The target is a putative pre-16S rRNA nuclease from unclassified Cyanobacteriota.

Target sequence: MTVPSHRGGVSVSRLLGLDYGKKRIGLALSDPLGMFATGLVTVEGRSEADRLSQVVAVVREHEVGHVVVGLPMRTDGGQGALVPDIRKFIKRLQAEVSVGVSWEDERYTSQVAEQALRAAGKKPSRDKGLVDKTAAALILQQYLDRLSAT

Starting minibinder sequence: MSLREEARRAFEEAKALVGPDWSSFRASEDAIVFEFRESSPASGEGGRSHFYFILDKGRAVVFIETSDPKRAEKFERLLRRFKRLYLRVRR

Co-folded model of the target and the binder:
Amino acid sequence: MTVPSHRGGVSVSRLLGLDYGKKRIGLALSDPLGMFATGLVTVEGRSEADRLSQVVAVVREHEVGHVVVGLPMRTDGGQGALVPDIRKFIKRLQAEVSVGVSWEDERYTSQVAEQALRAAGKKPSRDKGLVDKTAAALILQQYLDRLSAT
Amino acid sequence: MSLREEARRAFEEAKALVGPDWSSFRASEDAIVFEFRESSPASGEGGRSHFYFILDKGRAVVFIETSDPKRAEKFERLLRRFKRLYLRVRR
Repeated sequence: MTVPSHRGGVSVSRLLGLDYGKKRIGLALSDPLGMFATGLVTVEGRSEADRLSQVVAVVREHEVGHVVVGLPMRTDGGQGALVPDIRKFIKRLQAEVSVGVSWEDERYTSQVAEQALRAAGKKPSRDKGLVDKTAAALILQQYLDRLSAT
Repeated sequence: MSLREEARRAFEEAKALVGPDWSSFRASEDAIVFEFRESSPASGEGGRSHFYFILDKGRAVVFIETSDPKRAEKFERLLRRFKRLYLRVRR
């Protein structure tokens, strides 16, 4: 597994936030200045291969150089049951496109995403794709905030 | 200036720059929400654009719903004006 090096200090390319799920994968994209993350799309398909090729298409369309992946941790600090699936998916993704990968703790992002969407007058229970891409945005935002920590 | 007052000021400045068809500012104990909605009056293509900026417990959630790349870019650039507000919320 390749973890990106925070060396160099060259201008940051677009970053993609990824909230993995077996049915749906939420995606988010950094703004050109790398300050804010915005929900982009939620991909859904009948198979993992179908979802993978949709993610590959997004990476290529937006010239993504780095992917920030949510890592589901248990409250006791252990890794969640989906972690092996996520690692396998990311390995397949990196076989198709040249991207760096970073991992972020996602233990609470779905709850926060639903709460924020309700505050905005949305109905998260009626649009799970919206929740997923919003969760991806929170994952990416957490990473961006750590990079700019003061 | 209070956080709520600073947030409303940032909202009004952004609203003036965007000129949306509809906007909303909401502030509660838990969250501050800016919302802008625009329609594409010239095209008739159903080109609605929807922007949300949500500050919730020291976190920012941004949602941009538009099929128009130029509008998406405009909203992304608008985010620069919320940098100071966001940094204050994080403290």

All structures and binding outcomes here come from computational prediction, with no experimental measurement behind them.

## Trial 1: V61A

The starting design is the first reference. V61A shortens a valine in the binder's strand 4 that rests against target A116 and L138. The variant scores below the reference, and its position on the target becomes uncertain. Alanine probably leaves too little hydrocarbon to fill the space between these nonpolar helical residues.

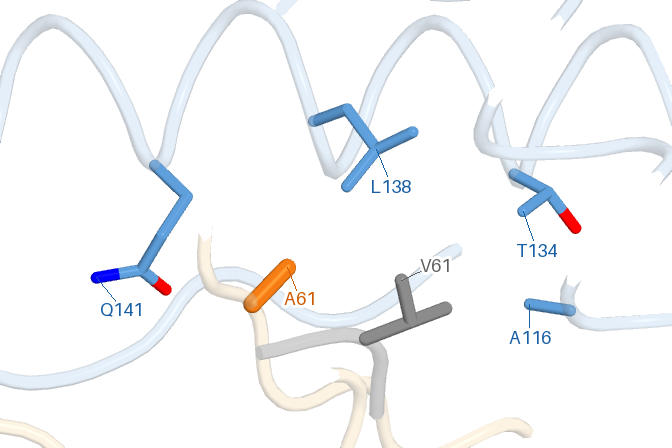
V61A near target A116, T134, L138 and Q141, with the old side chain in gray, the new one in orange and target residues in blue. These views use one predicted model apiece and draw its polar contacts as dashes; a bond that most other predictions lack is treated as absent in the text.

## Trial 2: F63Y

F63Y adds a hydroxyl to a ring in binder strand 4 that contacts target L130. The predicted effect is negative, and no reliable binding mode emerges. The site may suit a purely nonpolar ring, since a hydroxyl needs both extra room and a hydrogen-bond partner.

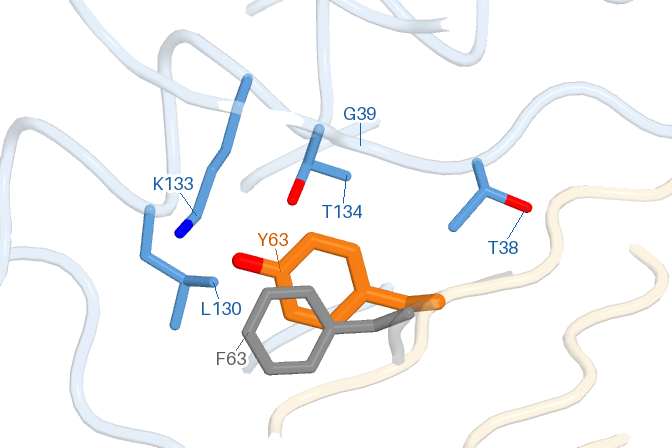
F63Y with target T38, G39, L130, K133 and T134.

## Trial 3: R26A

Binder R26, in strand 1, hydrogen-bonds to the backbone of target A119 and A120 and lies against A120. Replacing it with alanine is predicted to be damaging, leaving the complex poorly defined. Arginine can donate hydrogen bonds to exposed carbonyls at the end of a helix, and alanine's inability to do so is a plausible cause.

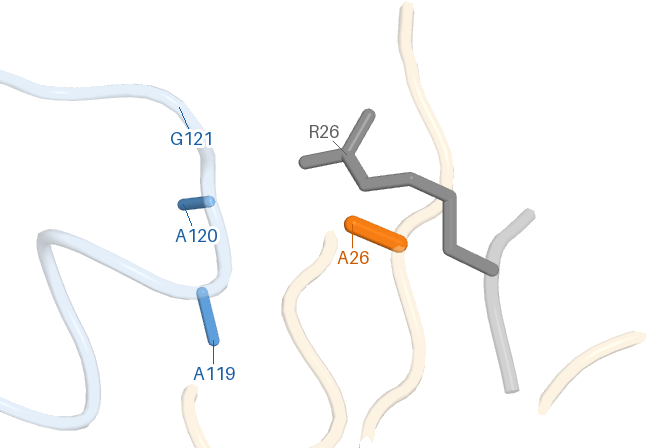
R26A beside target A119, A120 and G121.

## Trial 4: F82W

F82W enlarges a residue in binder helix 2 that only grazes target F36. This design scores below the reference and cannot be placed on the target with confidence. The marginal original contact does not explain the result, although the larger ring might disturb the binder's own packing.

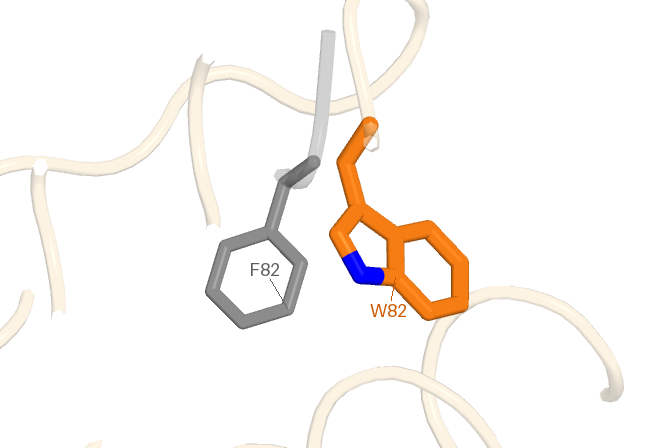
F82W, with no target residue close enough to be drawn.

## Trial 5: S28N

S28N alters a binder loop residue that has no consistent contact with the target. The substitution is predicted to be tolerated, scoring level with the reference, and is not carried forward. N28 also stays clear of the interface, which probably explains the neutral result. Elsewhere, binder V61 gains contact with target T134 and binder F63 with target G39, without evident benefit.

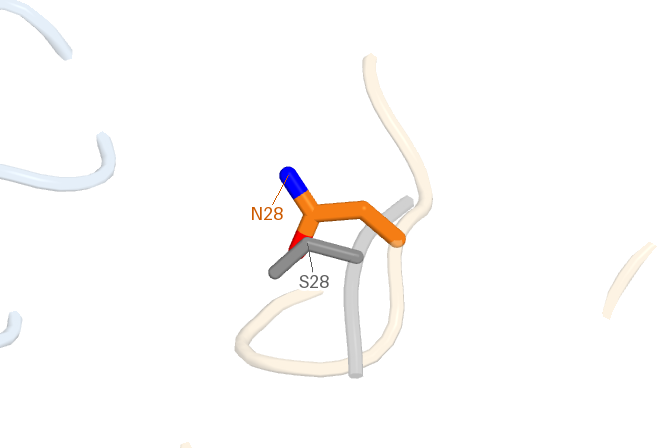
S28N, with no target residue near enough to appear.

## Trial 6: D30H

D30H replaces an acidic residue in the same binder loop, again with no persistent target contact. Its predicted effect is negative, and the binding mode is unresolved. The contacts offer no explanation, though aspartate may help shape the loop.

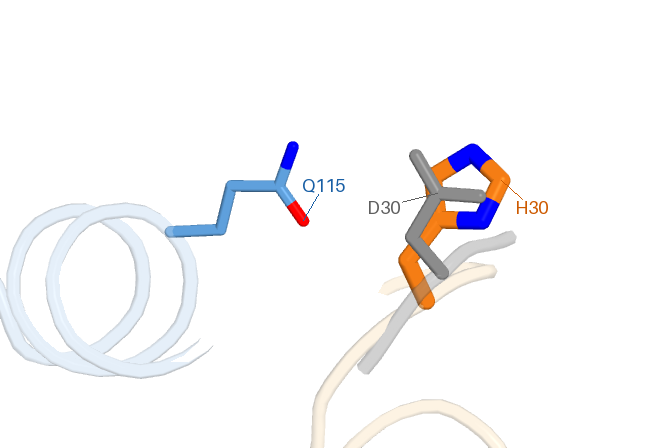
D30H and target Q115.

## Trial 7: A60Y

Binder A60, in strand 4, sits against target F36, and A60Y exchanges its methyl group for an aromatic side chain. The substitution is predicted to be damaging, with no dependable arrangement of the two chains. The strand likely approaches the target too closely here to accommodate tyrosine.

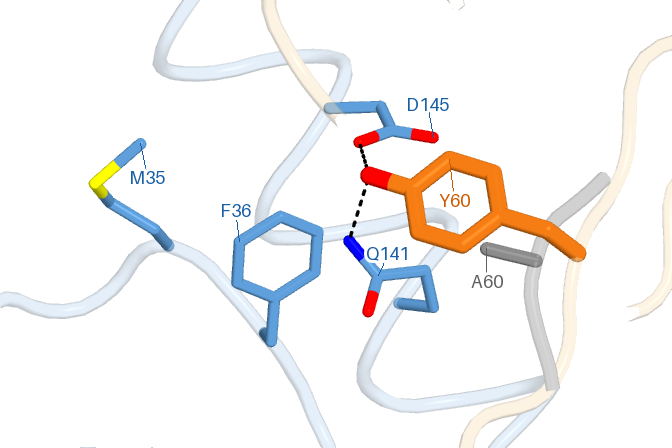
A60Y among target M35, F36, Q141 and D145.

## Trial 8: V62M

V62M lengthens a side chain in binder strand 4 that meets target F36 and T38. The design scores below the reference, and its docking becomes uncertain. Both residues are hydrophobic, so shape is the likelier issue: compact, β-branched valine favors strands, whereas methionine is longer and more flexible.

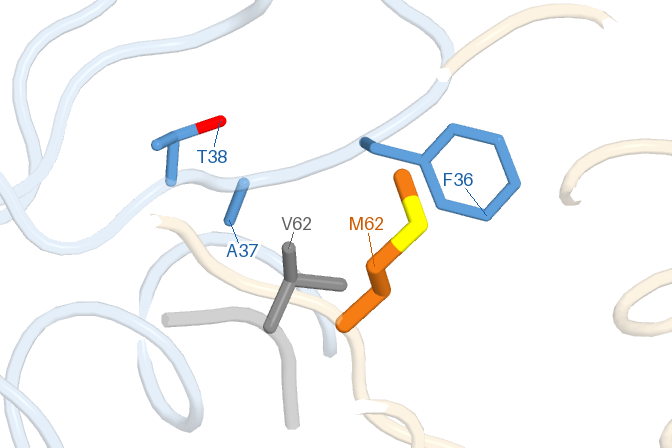
V62M next to target F36, A37 and T38.

## Trial 9: D56Y

Binder D56, in strand 3, makes only glancing contact with target V112, Q115 and A116. Substituting tyrosine is predicted to be strongly advantageous, and this design becomes the reference.

Y56 lies against target Q115, A116 and A119 and hydrogen-bonds to Q115. Small alanines leave a shallow, nonpolar helix face, which a flat ring probably covers better than a short, charged aspartate. Binder V61 also gains contact with target T134, and binder F63 with target G39. Meanwhile, binder R26 loses its hydrogen bond to target A119, and binder Y52 and I54 lose contact with target A120 and A116, respectively.

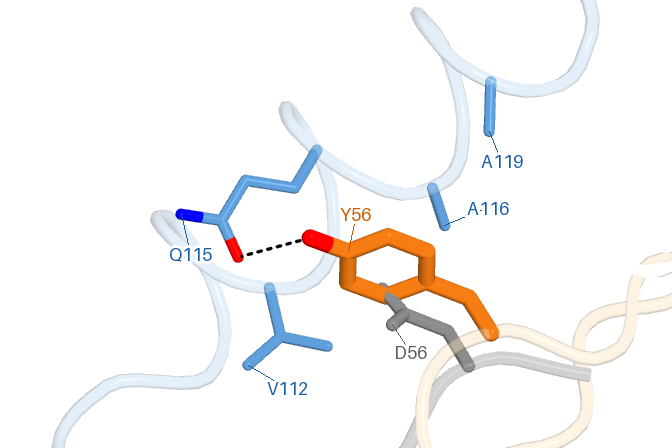
D56Y with target V112, Q115, A116 and A119.

## Trial 10: R90V

R90V changes a residue near the binder's C-terminus that lies against target D145, forms a salt bridge with it and hydrogen-bonds to target S148. The predicted effect is negative relative to the new reference. V90 merely brushes D145. Valine has neither the reach nor the charge for these polar partners, which likely accounts for the decline.

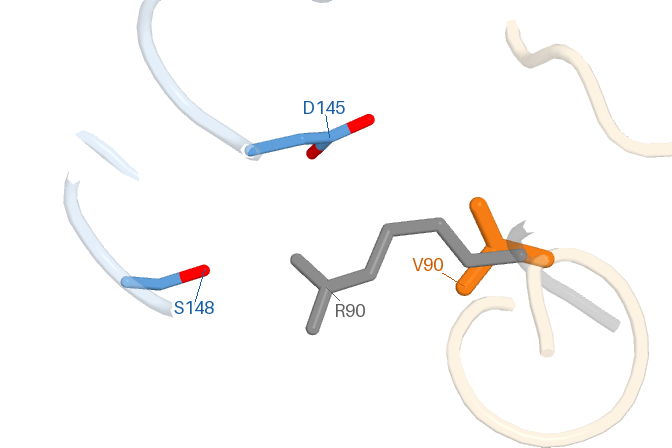
R90V near target D145 and S148.

## Trial 11: I54Q

I54Q puts a polar amide in binder strand 3, where isoleucine contacts target A120. The variant scores far below the reference.

Q54 instead touches target A116 and hydrogen-bonds to its backbone, and binder E35 gains a salt bridge with target K122. However, hydrogen bonds from binder Y52 to target K122 and from binder Y56 to target Q115 disappear, as does binder V61's contact with target L138. An amide appears to suit this alanine-rich surface poorly, unsettling neighboring interactions more than its new bond can offset.

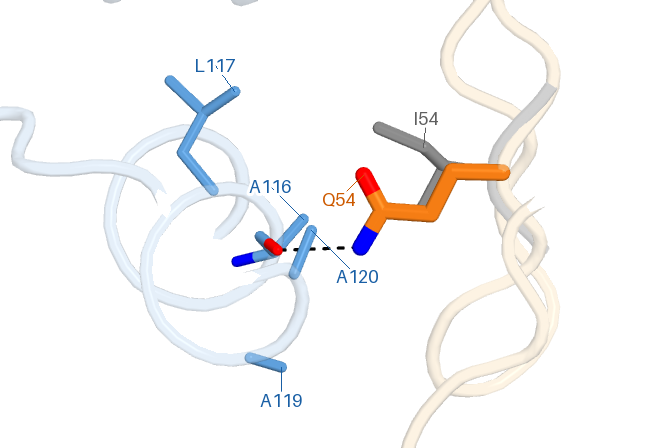
I54Q alongside target A116, L117, A119 and A120.

## Trial 12: R80N

Binder R80, in helix 2, rests on target L33 and M35. Shortening it to asparagine leaves the prediction essentially unchanged, and the reference stands. N80 retains only a faint contact with L33, while binder Y86 and L87 now meet target M35. These contacts may compensate for the loss of arginine's long aliphatic stem.

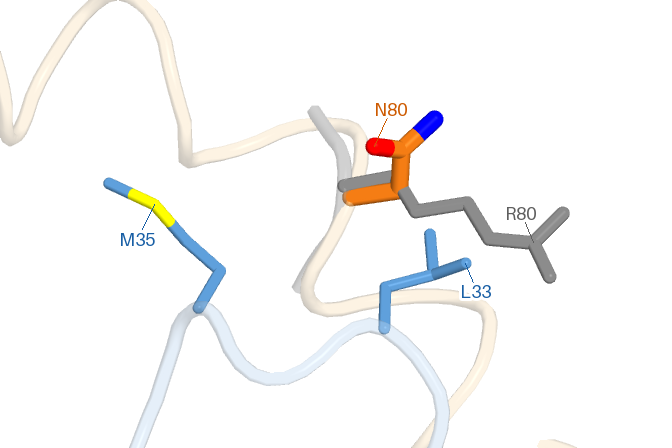
R80N with target L33 and M35.

## Trial 13: L79I

L79I swaps a leucine in binder helix 2, which contacts target F36, for its isomer. The change is predicted to be tolerated but brings no gain, so it is not retained. I79 still meets F36, suggesting that either branching pattern supplies enough nonpolar surface for the ring.

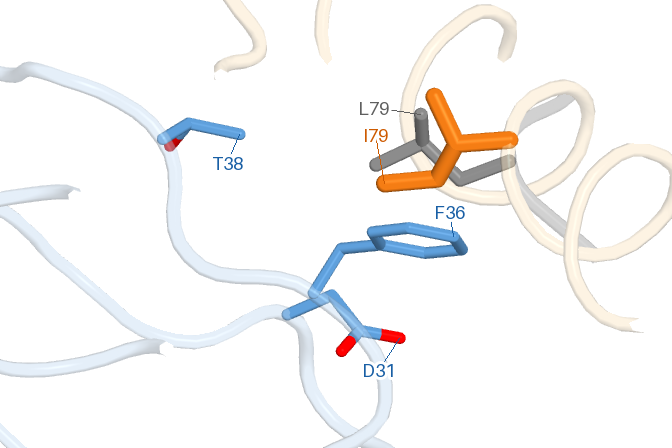
L79I near target D31, F36 and T38.

## Trial 14: E76D

Binder E76, in helix 2, forms a salt bridge with target R14 and contacts target P32. E76D removes one methylene while preserving the charge. The predicted effect is positive, and this design, which also carries D56Y, becomes the reference.

D76 keeps both interactions, and the contact changes lie elsewhere. Binder I64 gains a backbone-to-backbone hydrogen bond with target G39, binder F63 reaches target K122, and binder V61 trades target T134 for A116. Binder V62 loses contact with target F36, and binder Y56 loses its hydrogen bond to target Q115. The shorter acid may let the binder settle into a position that improves strand pairing.

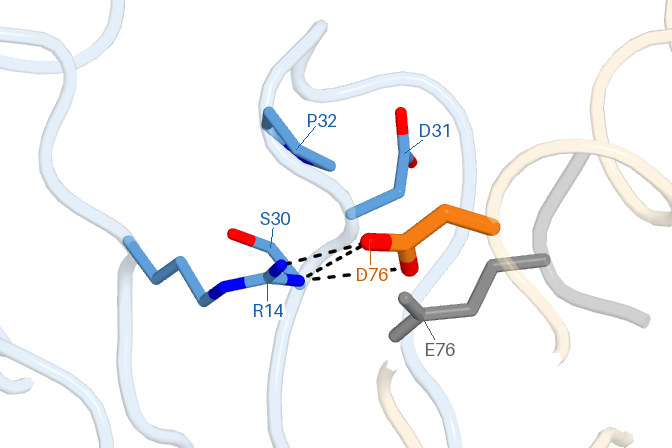
E76D with target R14, S30, D31 and P32.

## Trial 15: F63V

In the current reference, binder F63 contacts target G39, L117, K122 and L130. Reducing it to valine is predicted to be damaging.

V63 reaches only L130. Binder I64 loses its backbone hydrogen bonds to target G39 and K133, and binder V61 loses contact with target A116, although binder Y56 regains its bond to target Q115. Together with F63Y, this suggests a site that needs the bulk of a ring but does not accept an added hydroxyl.

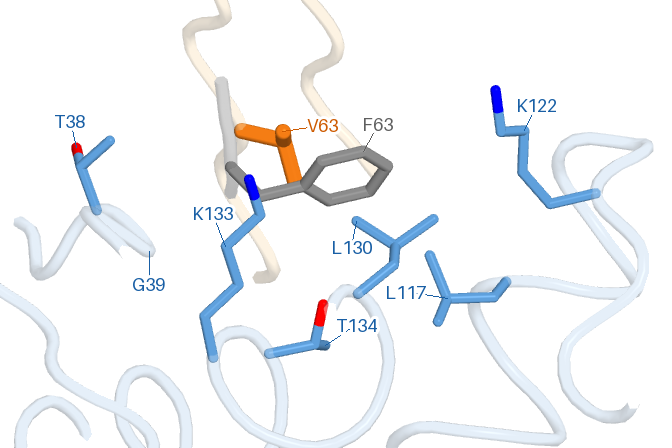
F63V among target T38, G39, L117, K122, L130, K133 and T134.

## Trial 16: I64M

Binder I64, in strand 4, lies against target T38, and its backbone hydrogen-bonds to the target G39 backbone and to target K133. With methionine here, the design scores below the reference.

M64 keeps only the K133 bond. Binder F63 also loses contact with target K122, and binder P69 with target L40. A potentially repulsive approach between binder D68 and target E61 disappears, evidently without making up the difference. As at position 62, β-branching may help hold the strand in its pairing geometry.

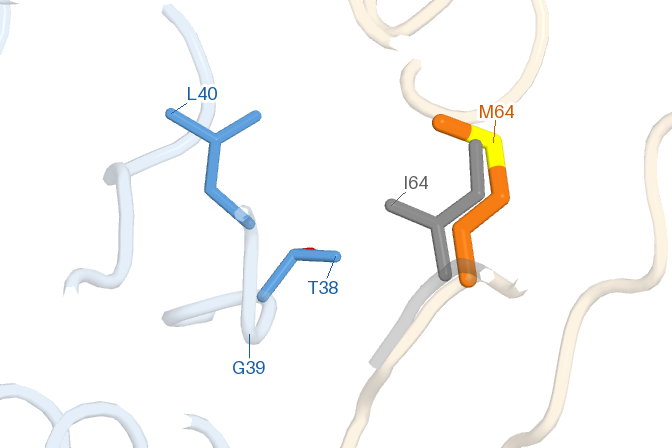
I64M beside target T38, G39 and L40.

## Final design and target preferences

The best design is D56Y+E76D, which scores far above the starting design and has a confidently predicted interface.

Final sequence: MSLREEARRAFEEAKALVGPDWSSFRASEDAIVFEFRESSPASGEGGRSHFYFILYKGRAVVFIETSDPKRAEKFDRLLRRFKRLYLRVRR

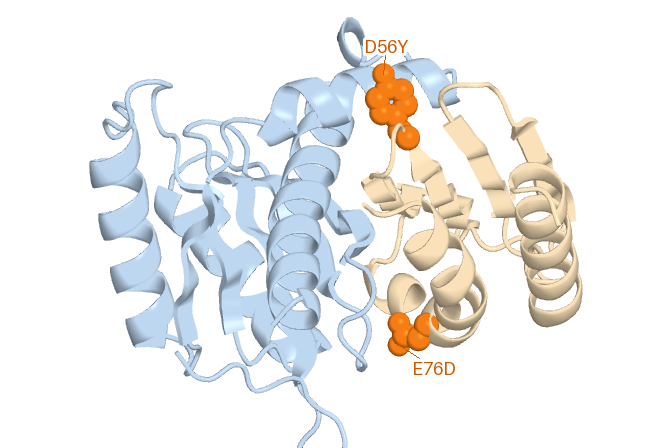
The final complex, with the target in pale blue, the binder in pale orange and the D56Y and E76D side chains as orange spheres.

The predictions favor a closely fitted binder strand 4, whose V62 and I64 pair with the target backbone at G39. Its preferred side chains are a small residue at 60 against target F36, valine at 61 against target A116 and L138, β-branched residues at 62 and 64 along target T38, and phenylalanine at 63 toward target L117 and L130.

On the target helix spanning Q115 to A120, the predictions favor nonpolar cover from binder I54 and Y56, with binder R26 bonding to the helix end. The ring of Y56 probably matters more than its hydrogen bond, which the final design lacks. Charge pairing is favored at the margins, with binder D76 facing target R14 and binder R90 facing target D145. Binder positions 28, 79 and 80 each accept the one alternative tested.

The changes predicted to be worth avoiding are a polar amide at binder position 54, tyrosine at 60 or 63, methionine at 62 or 64, and shortening at 26, 61, 63 or 90. Little target contact does not guarantee freedom to substitute, since the predictions also disfavor D30H and F82W.